Fitting a minibinder to a DUF7435 domain-containing protein

This site asks a binder to cover exposed aromatic and aliphatic side chains, spread over strands and a helix, while accommodating the acidic residues around them. The target is a DUF7435 domain-containing protein, possibly just one domain of it, and the binder is a 94-residue helical minibinder. All structures and binding outcomes here are computed, not measured.

Target sequence: MSGEWFETEYGAMHHSDNWQLVAKTNGSYDLYQFERGDNPFWFKILNTDLETAKVYVEFVEREDVDA

Starting binder: DNELEEAYEELKDALEAFQKEIEEAKNDGGGLSREDLKQLVKQLREIKNNIKDFMKLMREKGASDDEKELVDQIIKLFSKLVNAILDFIKKLLQ

Predicted starting complex, target first:
Amino acid sequence: MSGEWFETEYGAMHHSDNWQLVAKTNGSYDLYQFERGDNPFWFKILNTDLETAKVYVEFVEREDVDA
Amino acid sequence: DNELEEAYEELKDALEAFQKEIEEAKNDGGGLSREDLKQLVKQLREIKNNIKDFMKLMREKGASDDEKELVDQIIKLFSKLVNAILDFIKKLLQ
Repeated sequence: MSGEWFETEYGAMHHSDNWQLVAKTNGSYDLYQFERGDNPFWFKILNTDLETAKVYVEFVEREDVDA
Repeated sequence: DNELEEAYEELKDALEAFQKEIEEAKNDGGGLSREDLKQLVKQLREIKNNIKDFMKLMREKGASDDEKELVDQIIKLFSKLVNAILDFIKKLLQ
């Protein structure tokens, strides 16, 4: 994990604390996004390979889709 | 009771509308611009917020096993849409 990701026991955590990757036994990763609010929780975005998950996060984080 | 059904139908309609947009983008035969992709990601975020609201409503109402199964199906559809958009993002970034 390079750049803005830190290794965890189960995968990786993004430096922003808004994204988590959980490694699966088949070598894929579950990507989660942290949902804030009255009942905060981790929302599963998709299961995919490590590099693809990072591409999604990088695109969302670097492009201001909410303005 | 009626509240859950209405929320589910709205969510289903949003997912179907988004599937149509993805299909139209594929049928145009070209890649998507950065601005097109930003719009699609914005729509994904809106759908995700609707899923979040539906899950909250299910929790408040004590959803049955059958109703929880519908959420699983919706999340799988959502993930397929994200994956389809990722294919376009990867092409843009090449």

Initially, the binder's second helix runs from target Phe59 and Glu63 to target Glu35 and Phe41. Its third helix lies against target Phe43, Ile45, Leu46, Thr52 and Tyr56. Every mutation is in the binder, and each trial is compared with the reference, the best design so far.

Would a variant with tyrosine in place of Lys90 be worth ordering? Predicted binding is about the same, so the reference stays. Lysine already touches and hydrogen-bonds to target Thr52. Tyrosine does likewise and also reaches that residue's backbone and target Val55, to no evident benefit.

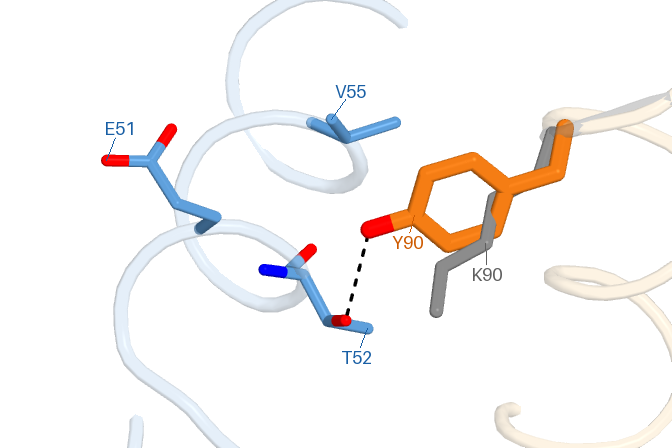
Tyrosine in place of Lys90 near target Thr52 and Val55, with the old side chain gray, the new one orange and target residues blue. These views use one predicted model apiece and draw its polar contacts as dashes; the text goes by what most predictions agree on, which may be fewer bonds.

Isoleucine in place of Leu37 makes a better binder: agree or disagree? Agree, predicted binding improves, and this becomes the reference. Both isomers rest against target Phe59 from the second helix. Isoleucine may fit the ring better, but the contacts do not explain the gain.

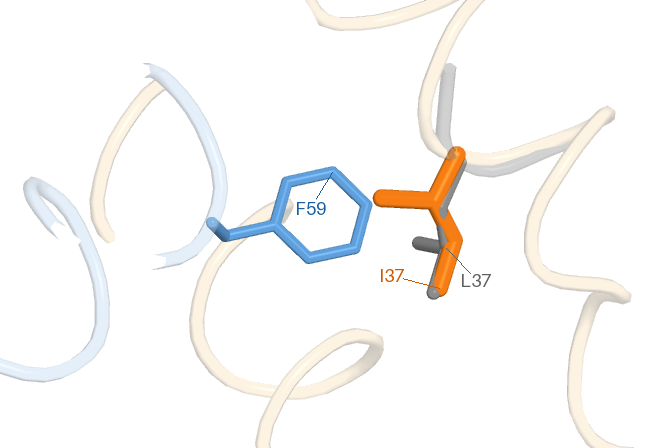
Isoleucine in place of Leu37 beside target Phe59.

Are tyrosines in place of Lys52 and Phe78 a help, a hindrance or neither? A large hindrance in the prediction, which cannot place the variant reliably. In the reference, Lys52 touches target Phe41, and Phe78 lies on target Phe43 and Ile45. Burying a hydroxyl there could be costly, though either mutation might be responsible.

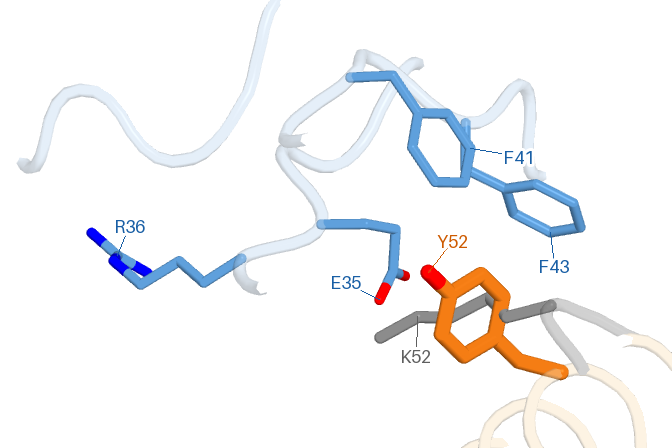
Tyrosine in place of Lys52 near target Glu35, Phe41 and Phe43.

Is binding better or worse with methionine in place of Arg34, tryptophan in place of Arg45 and isoleucine in place of Ser79? Predicted binding is far worse, with no dependable bound arrangement. The arginines' salt bridges to target Glu63 and Asp64 become impossible, as does serine's hydrogen bond to the target Ile45 backbone. Losing positive charge beside an acidic stretch is a plausible cause.

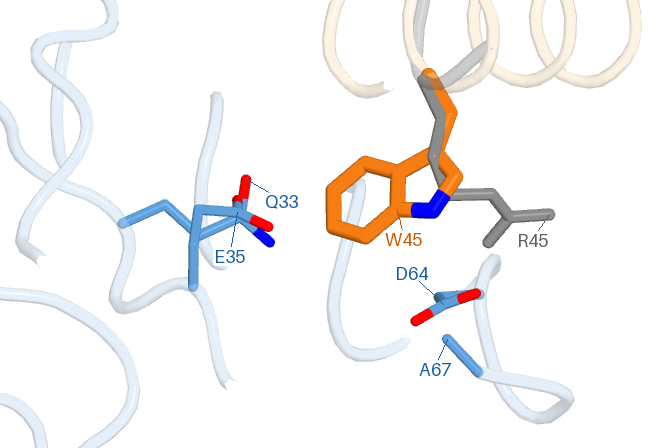
Tryptophan in place of Arg45, overlaid on the reference pose, near target Glu35, Asp64 and Ala67.

Glutamate in place of Leu86 improves the binder: true or false? False, modelled binding drops. Leucine sits against target Thr52 and Tyr56, whereas glutamate hydrogen-bonds to target Thr48. Binder Val41 and Ile89 gain contacts on the target helix, but Phe78 loses target Ile45 and Arg45 loses its salt bridge. Charge probably suits this nonpolar spot poorly.

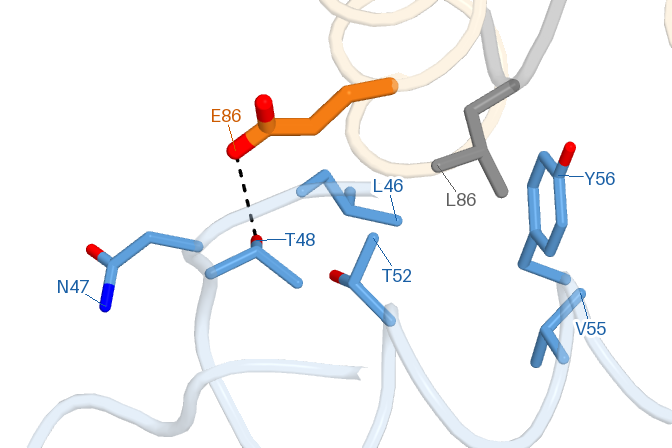
Glutamate in place of Leu86 near target Thr48, Thr52 and Tyr56.

What is the verdict on histidine in place of Arg34 with arginine in place of Lys90? A severe hindrance by prediction, leaving the binder's position uncertain. In the reference, Arg34 pairs with target Glu63 and Lys90 hydrogen-bonds to target Thr52. Position 90 accepts tyrosine, so suspicion falls on the shorter, mostly neutral histidine, though neither mutation is tested alone.

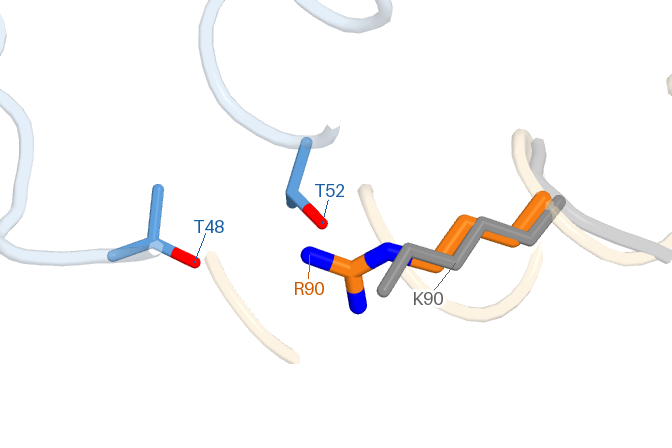
Arginine in place of Lys90, overlaid on the reference pose, near target Thr48 and Thr52.

Should the variant with leucine in place of Phe78 be ordered? Not on this prediction: binding falls steeply, and no trustworthy complex emerges. Leucine is hydrophobic too, so phenylalanine's broad, flat ring is probably what matters against target Phe43 and Ile45.

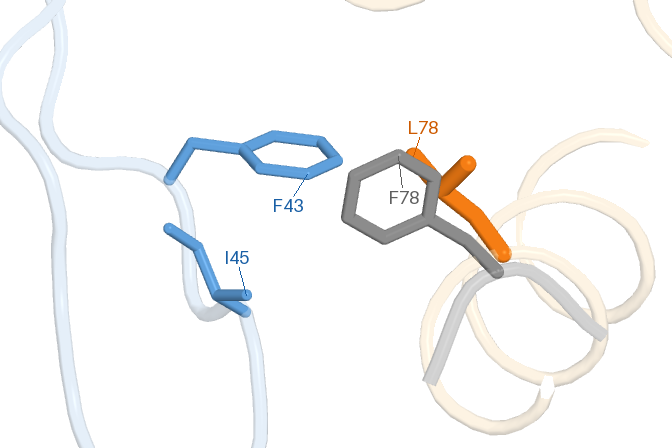
Leucine in place of Phe78 beside target Phe43 and Ile45.

Leucine in place of Ile89 beats the reference: agree or disagree? Disagree, it is predicted to bind worse. Leucine keeps isoleucine's contact with target Phe59 and adds target Val55, while distant binder Lys48 stops nestling against target Glu35. The altered branching may shift how the helices sit.

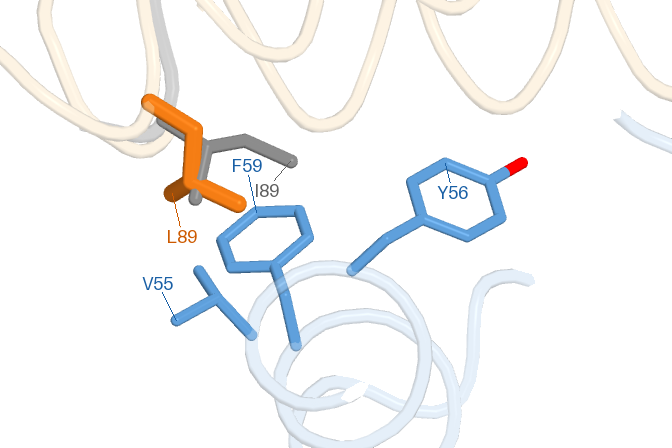
Leucine in place of Ile89 near target Val55 and Phe59.

Does phenylalanine in place of Leu92 help, hinder or neither? It hinders greatly in the model, which finds no convincing way to seat the binder. Leucine only grazes target Phe59, so the old contacts explain little. A rigid ring might crowd the interface or the binder's own core.

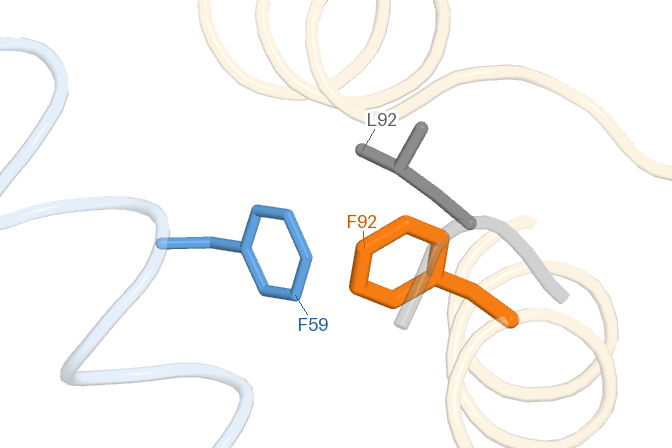
Phenylalanine in place of Leu92 beside target Phe59.

Would alanine in place of Val82 bind better or worse? Better, by prediction, and it becomes the reference. Alanine keeps valine's contacts with target Ile45 and Leu46 but gives up target Tyr56. Binder Asn83 gains a hydrogen bond to the target Asn47 backbone, while Ser79 and Lys90 lose theirs. A smaller side chain may let the third helix settle more comfortably.

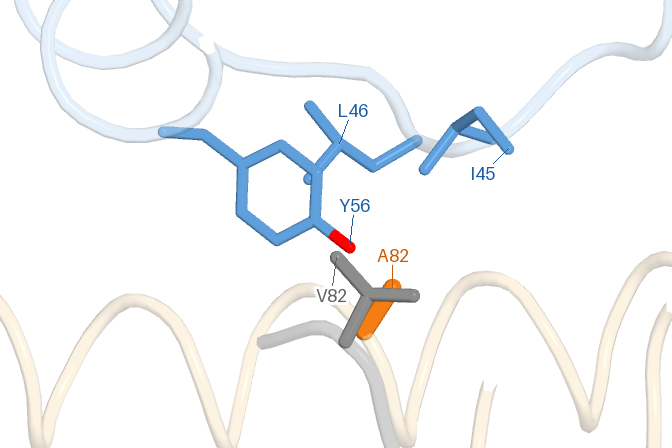
Alanine in place of Val82 near target Ile45, Leu46 and Tyr56.

Tyrosine in place of Asn83 with glutamate in place of Leu93 is an improvement: true or false? False, predicted binding is far worse. Tyrosine keeps asparagine's backbone bond to target Asn47 and leans on target Leu46, which binder Ala82 loses. Glutamate trades a glancing touch on target Val55 for a salt bridge with target Arg62. These contacts hardly account for so large a drop.

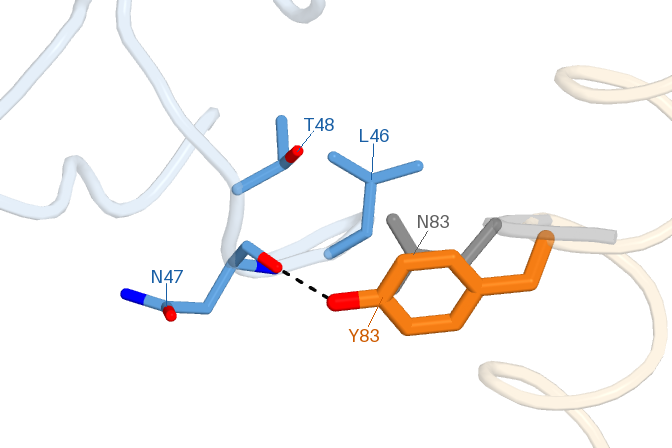
Tyrosine in place of Asn83 near target Leu46 and Asn47.

What is the verdict on leucine in place of Val41 with histidine in place of Ile75? A predicted help, and both are carried forward. Valine touches target Phe59, while the longer leucine also reaches target Tyr56 and Val60. Isoleucine merely brushes target Lys44, while histidine lies against it and target Phe43 and hydrogen-bonds to the Lys44 backbone. Binder Ser79 regains its hydrogen bond, and Leu92 closes on target Phe59. Either mutation could supply the gain.

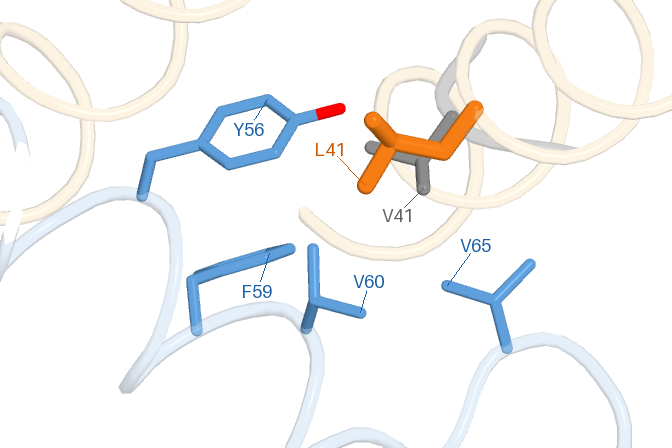
Leucine in place of Val41 near target Tyr56, Phe59 and Val60.

Is a variant with isoleucines in place of Lys52 and Ser79, and leucine in place of Lys90, worth ordering? Yes, computed binding improves, making this the reference. Ile52 gives up lysine's salt bridge with target Glu35 but still touches it and target Phe41 and Phe43. Ile79 exchanges serine's backbone bond for contact with target Lys44 and Leu46. Leu90 keeps target Thr52 and adds Val55. Greater nonpolar coverage may explain the gain, though this trial cannot divide the credit.

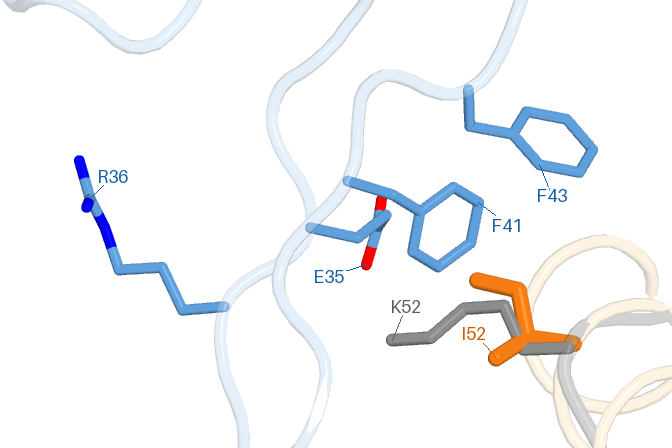
Isoleucine in place of Lys52 near target Glu35, Phe41 and Phe43.

Arginine in place of Lys38 with lysine in place of Arg45 binds better: agree or disagree? Disagree, the prediction is about equal, and the reference stands. Position 38 loosens against target Glu63 and Val65, and position 45 keeps target Asp66 but loses Ala67. Both remain positive, which may suffice beside this acidic tail.

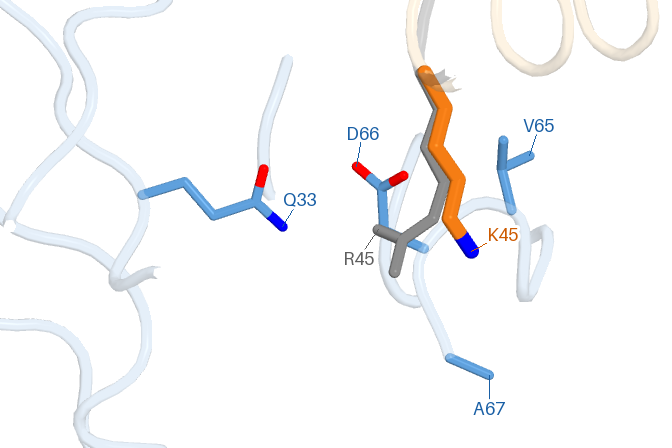
Lysine in place of Arg45 near target Asp66 and Ala67.

Is tryptophan in place of Lys42 a help or a hindrance? Neither, really, in the model, and it is not kept. The indole rests on target Val65, which lysine scarcely reaches, but covering this loop residue apparently adds little.

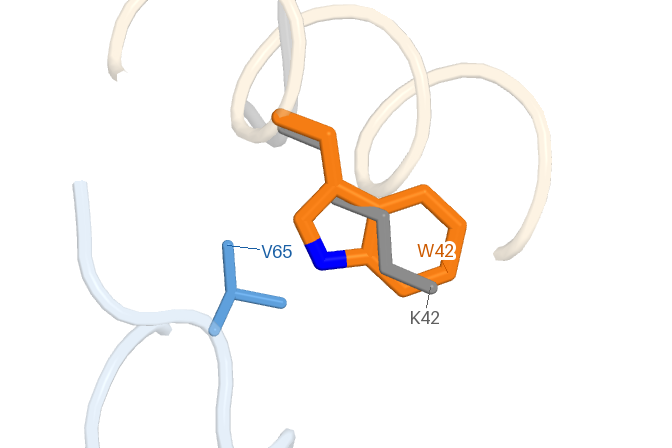
Tryptophan in place of Lys42 beside target Val65.

Is binding better or worse with glutamate in place of Leu44, leucine in place of Ala82 and aspartate in place of Asn83? Predicted binding is worse. Glu44 loses leucine's faint contact with target Tyr56, and Asp83 lacks asparagine's bond to the target Asn47 backbone. Leu82 keeps target Ile45 and Leu46 and reaches Tyr56, which binder Leu41 loses. Crowding would fit the earlier preference for alanine, but the new charges could also be responsible.

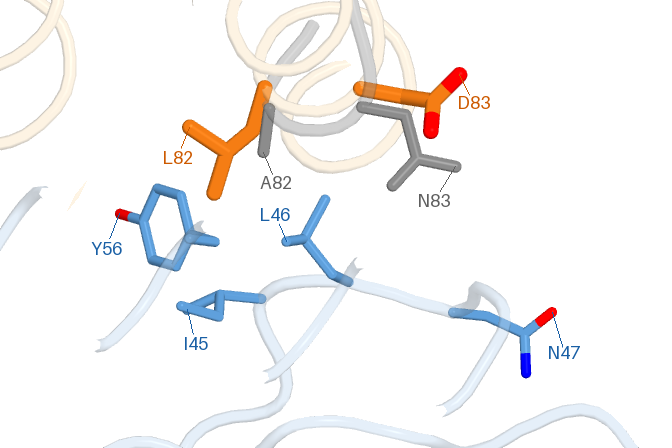
Leucine in place of Ala82 and aspartate in place of Asn83 near target Ile45, Leu46, Asn47 and Tyr56.

Phenylalanine in place of Lys42 outdoes the reference: true or false? False, expected binding is about equal, so lysine stays. Like tryptophan, the ring firms up a marginal contact with target Val65, again suggesting that this edge contributes little.

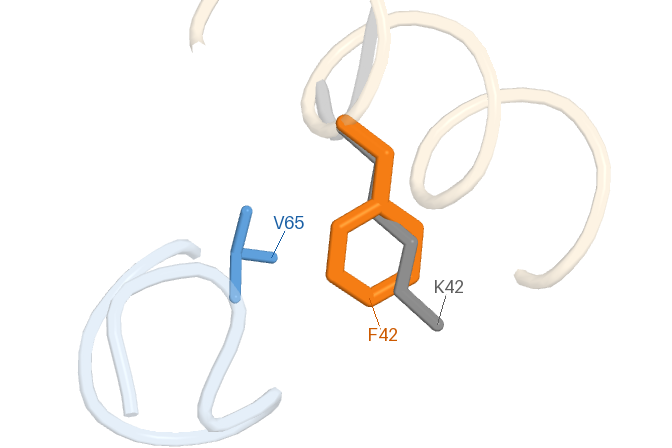
Phenylalanine in place of Lys42 beside target Val65.

Does serine in place of Ile79 help, hinder or neither? Neither, by prediction, and isoleucine stays. Serine trades contact with target Lys44 and Leu46 for the hydrogen bond to the target Ile45 backbone. Binder Met55 regains target Phe41, while His75 loses its side-on contact with target Lys44. The earlier three-mutation gain therefore probably comes from Ile52, Leu90 or both.

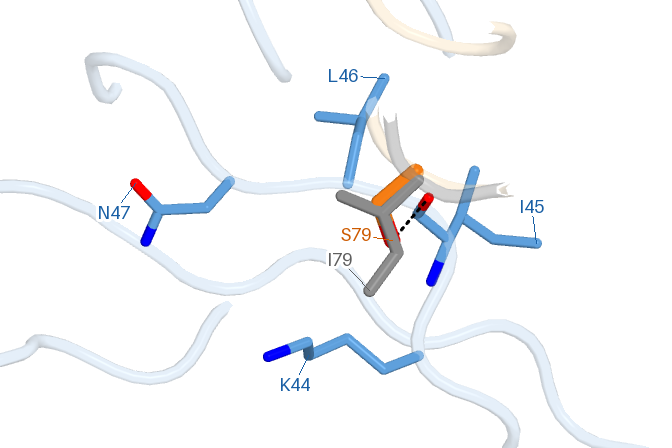
Serine in place of Ile79 near target Lys44, Ile45 and Leu46.

The best design overall carries Ile37, Leu41, Ile52, His75, Ile79, Ala82 and Leu90. It is predicted to bind far better than the start, with a confidently modelled interface.

Final binder: DNELEEAYEELKDALEAFQKEIEEAKNDGGGLSREDIKQLLKQLREIKNNIIDFMKLMREKGASDDEKELVDQIHKLFIKLANAILDFILKLLQ

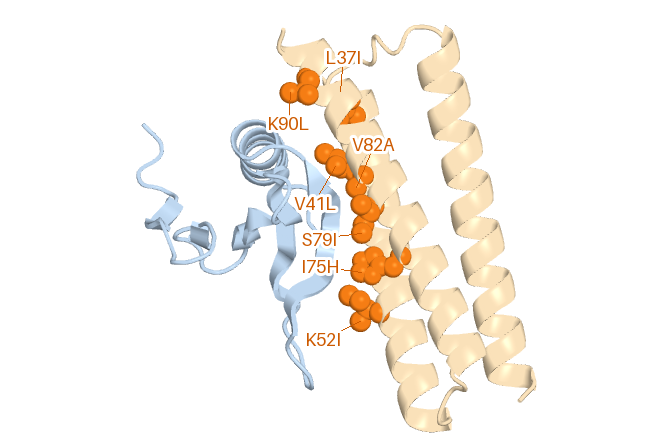
The final complex, with the target pale blue, the binder pale orange and side chains that differ from the start as orange spheres.

The predictions favor closely fitted nonpolar side chains across this site. On the target's strands, they favor phenylalanine at binder position 78 against Phe43 and Ile45, and a small alanine at 82 against Ile45 and Leu46. On the target's helix, they favor isoleucines at binder positions 37 and 89 and leucine at 92 around Phe59, with leucine at 86 against Thr52 and Tyr56. Binder Leu41, Ile52, His75 and Leu90 are favored as parts of combinations.

At the margins, the favored design bonds to the target backbone through His75 and Asn83, and pairs binder Arg34 and Lys48 with target Glu63 and Glu35. Binder position 42 accepts lysine or an aromatic ring, and 79 accepts serine or isoleucine. The predictions disfavor leucine at 78 or 89, glutamate at 86, phenylalanine at 92 and, less certainly, the loss of Arg34. Extra contacts alone do not reliably improve predicted binding.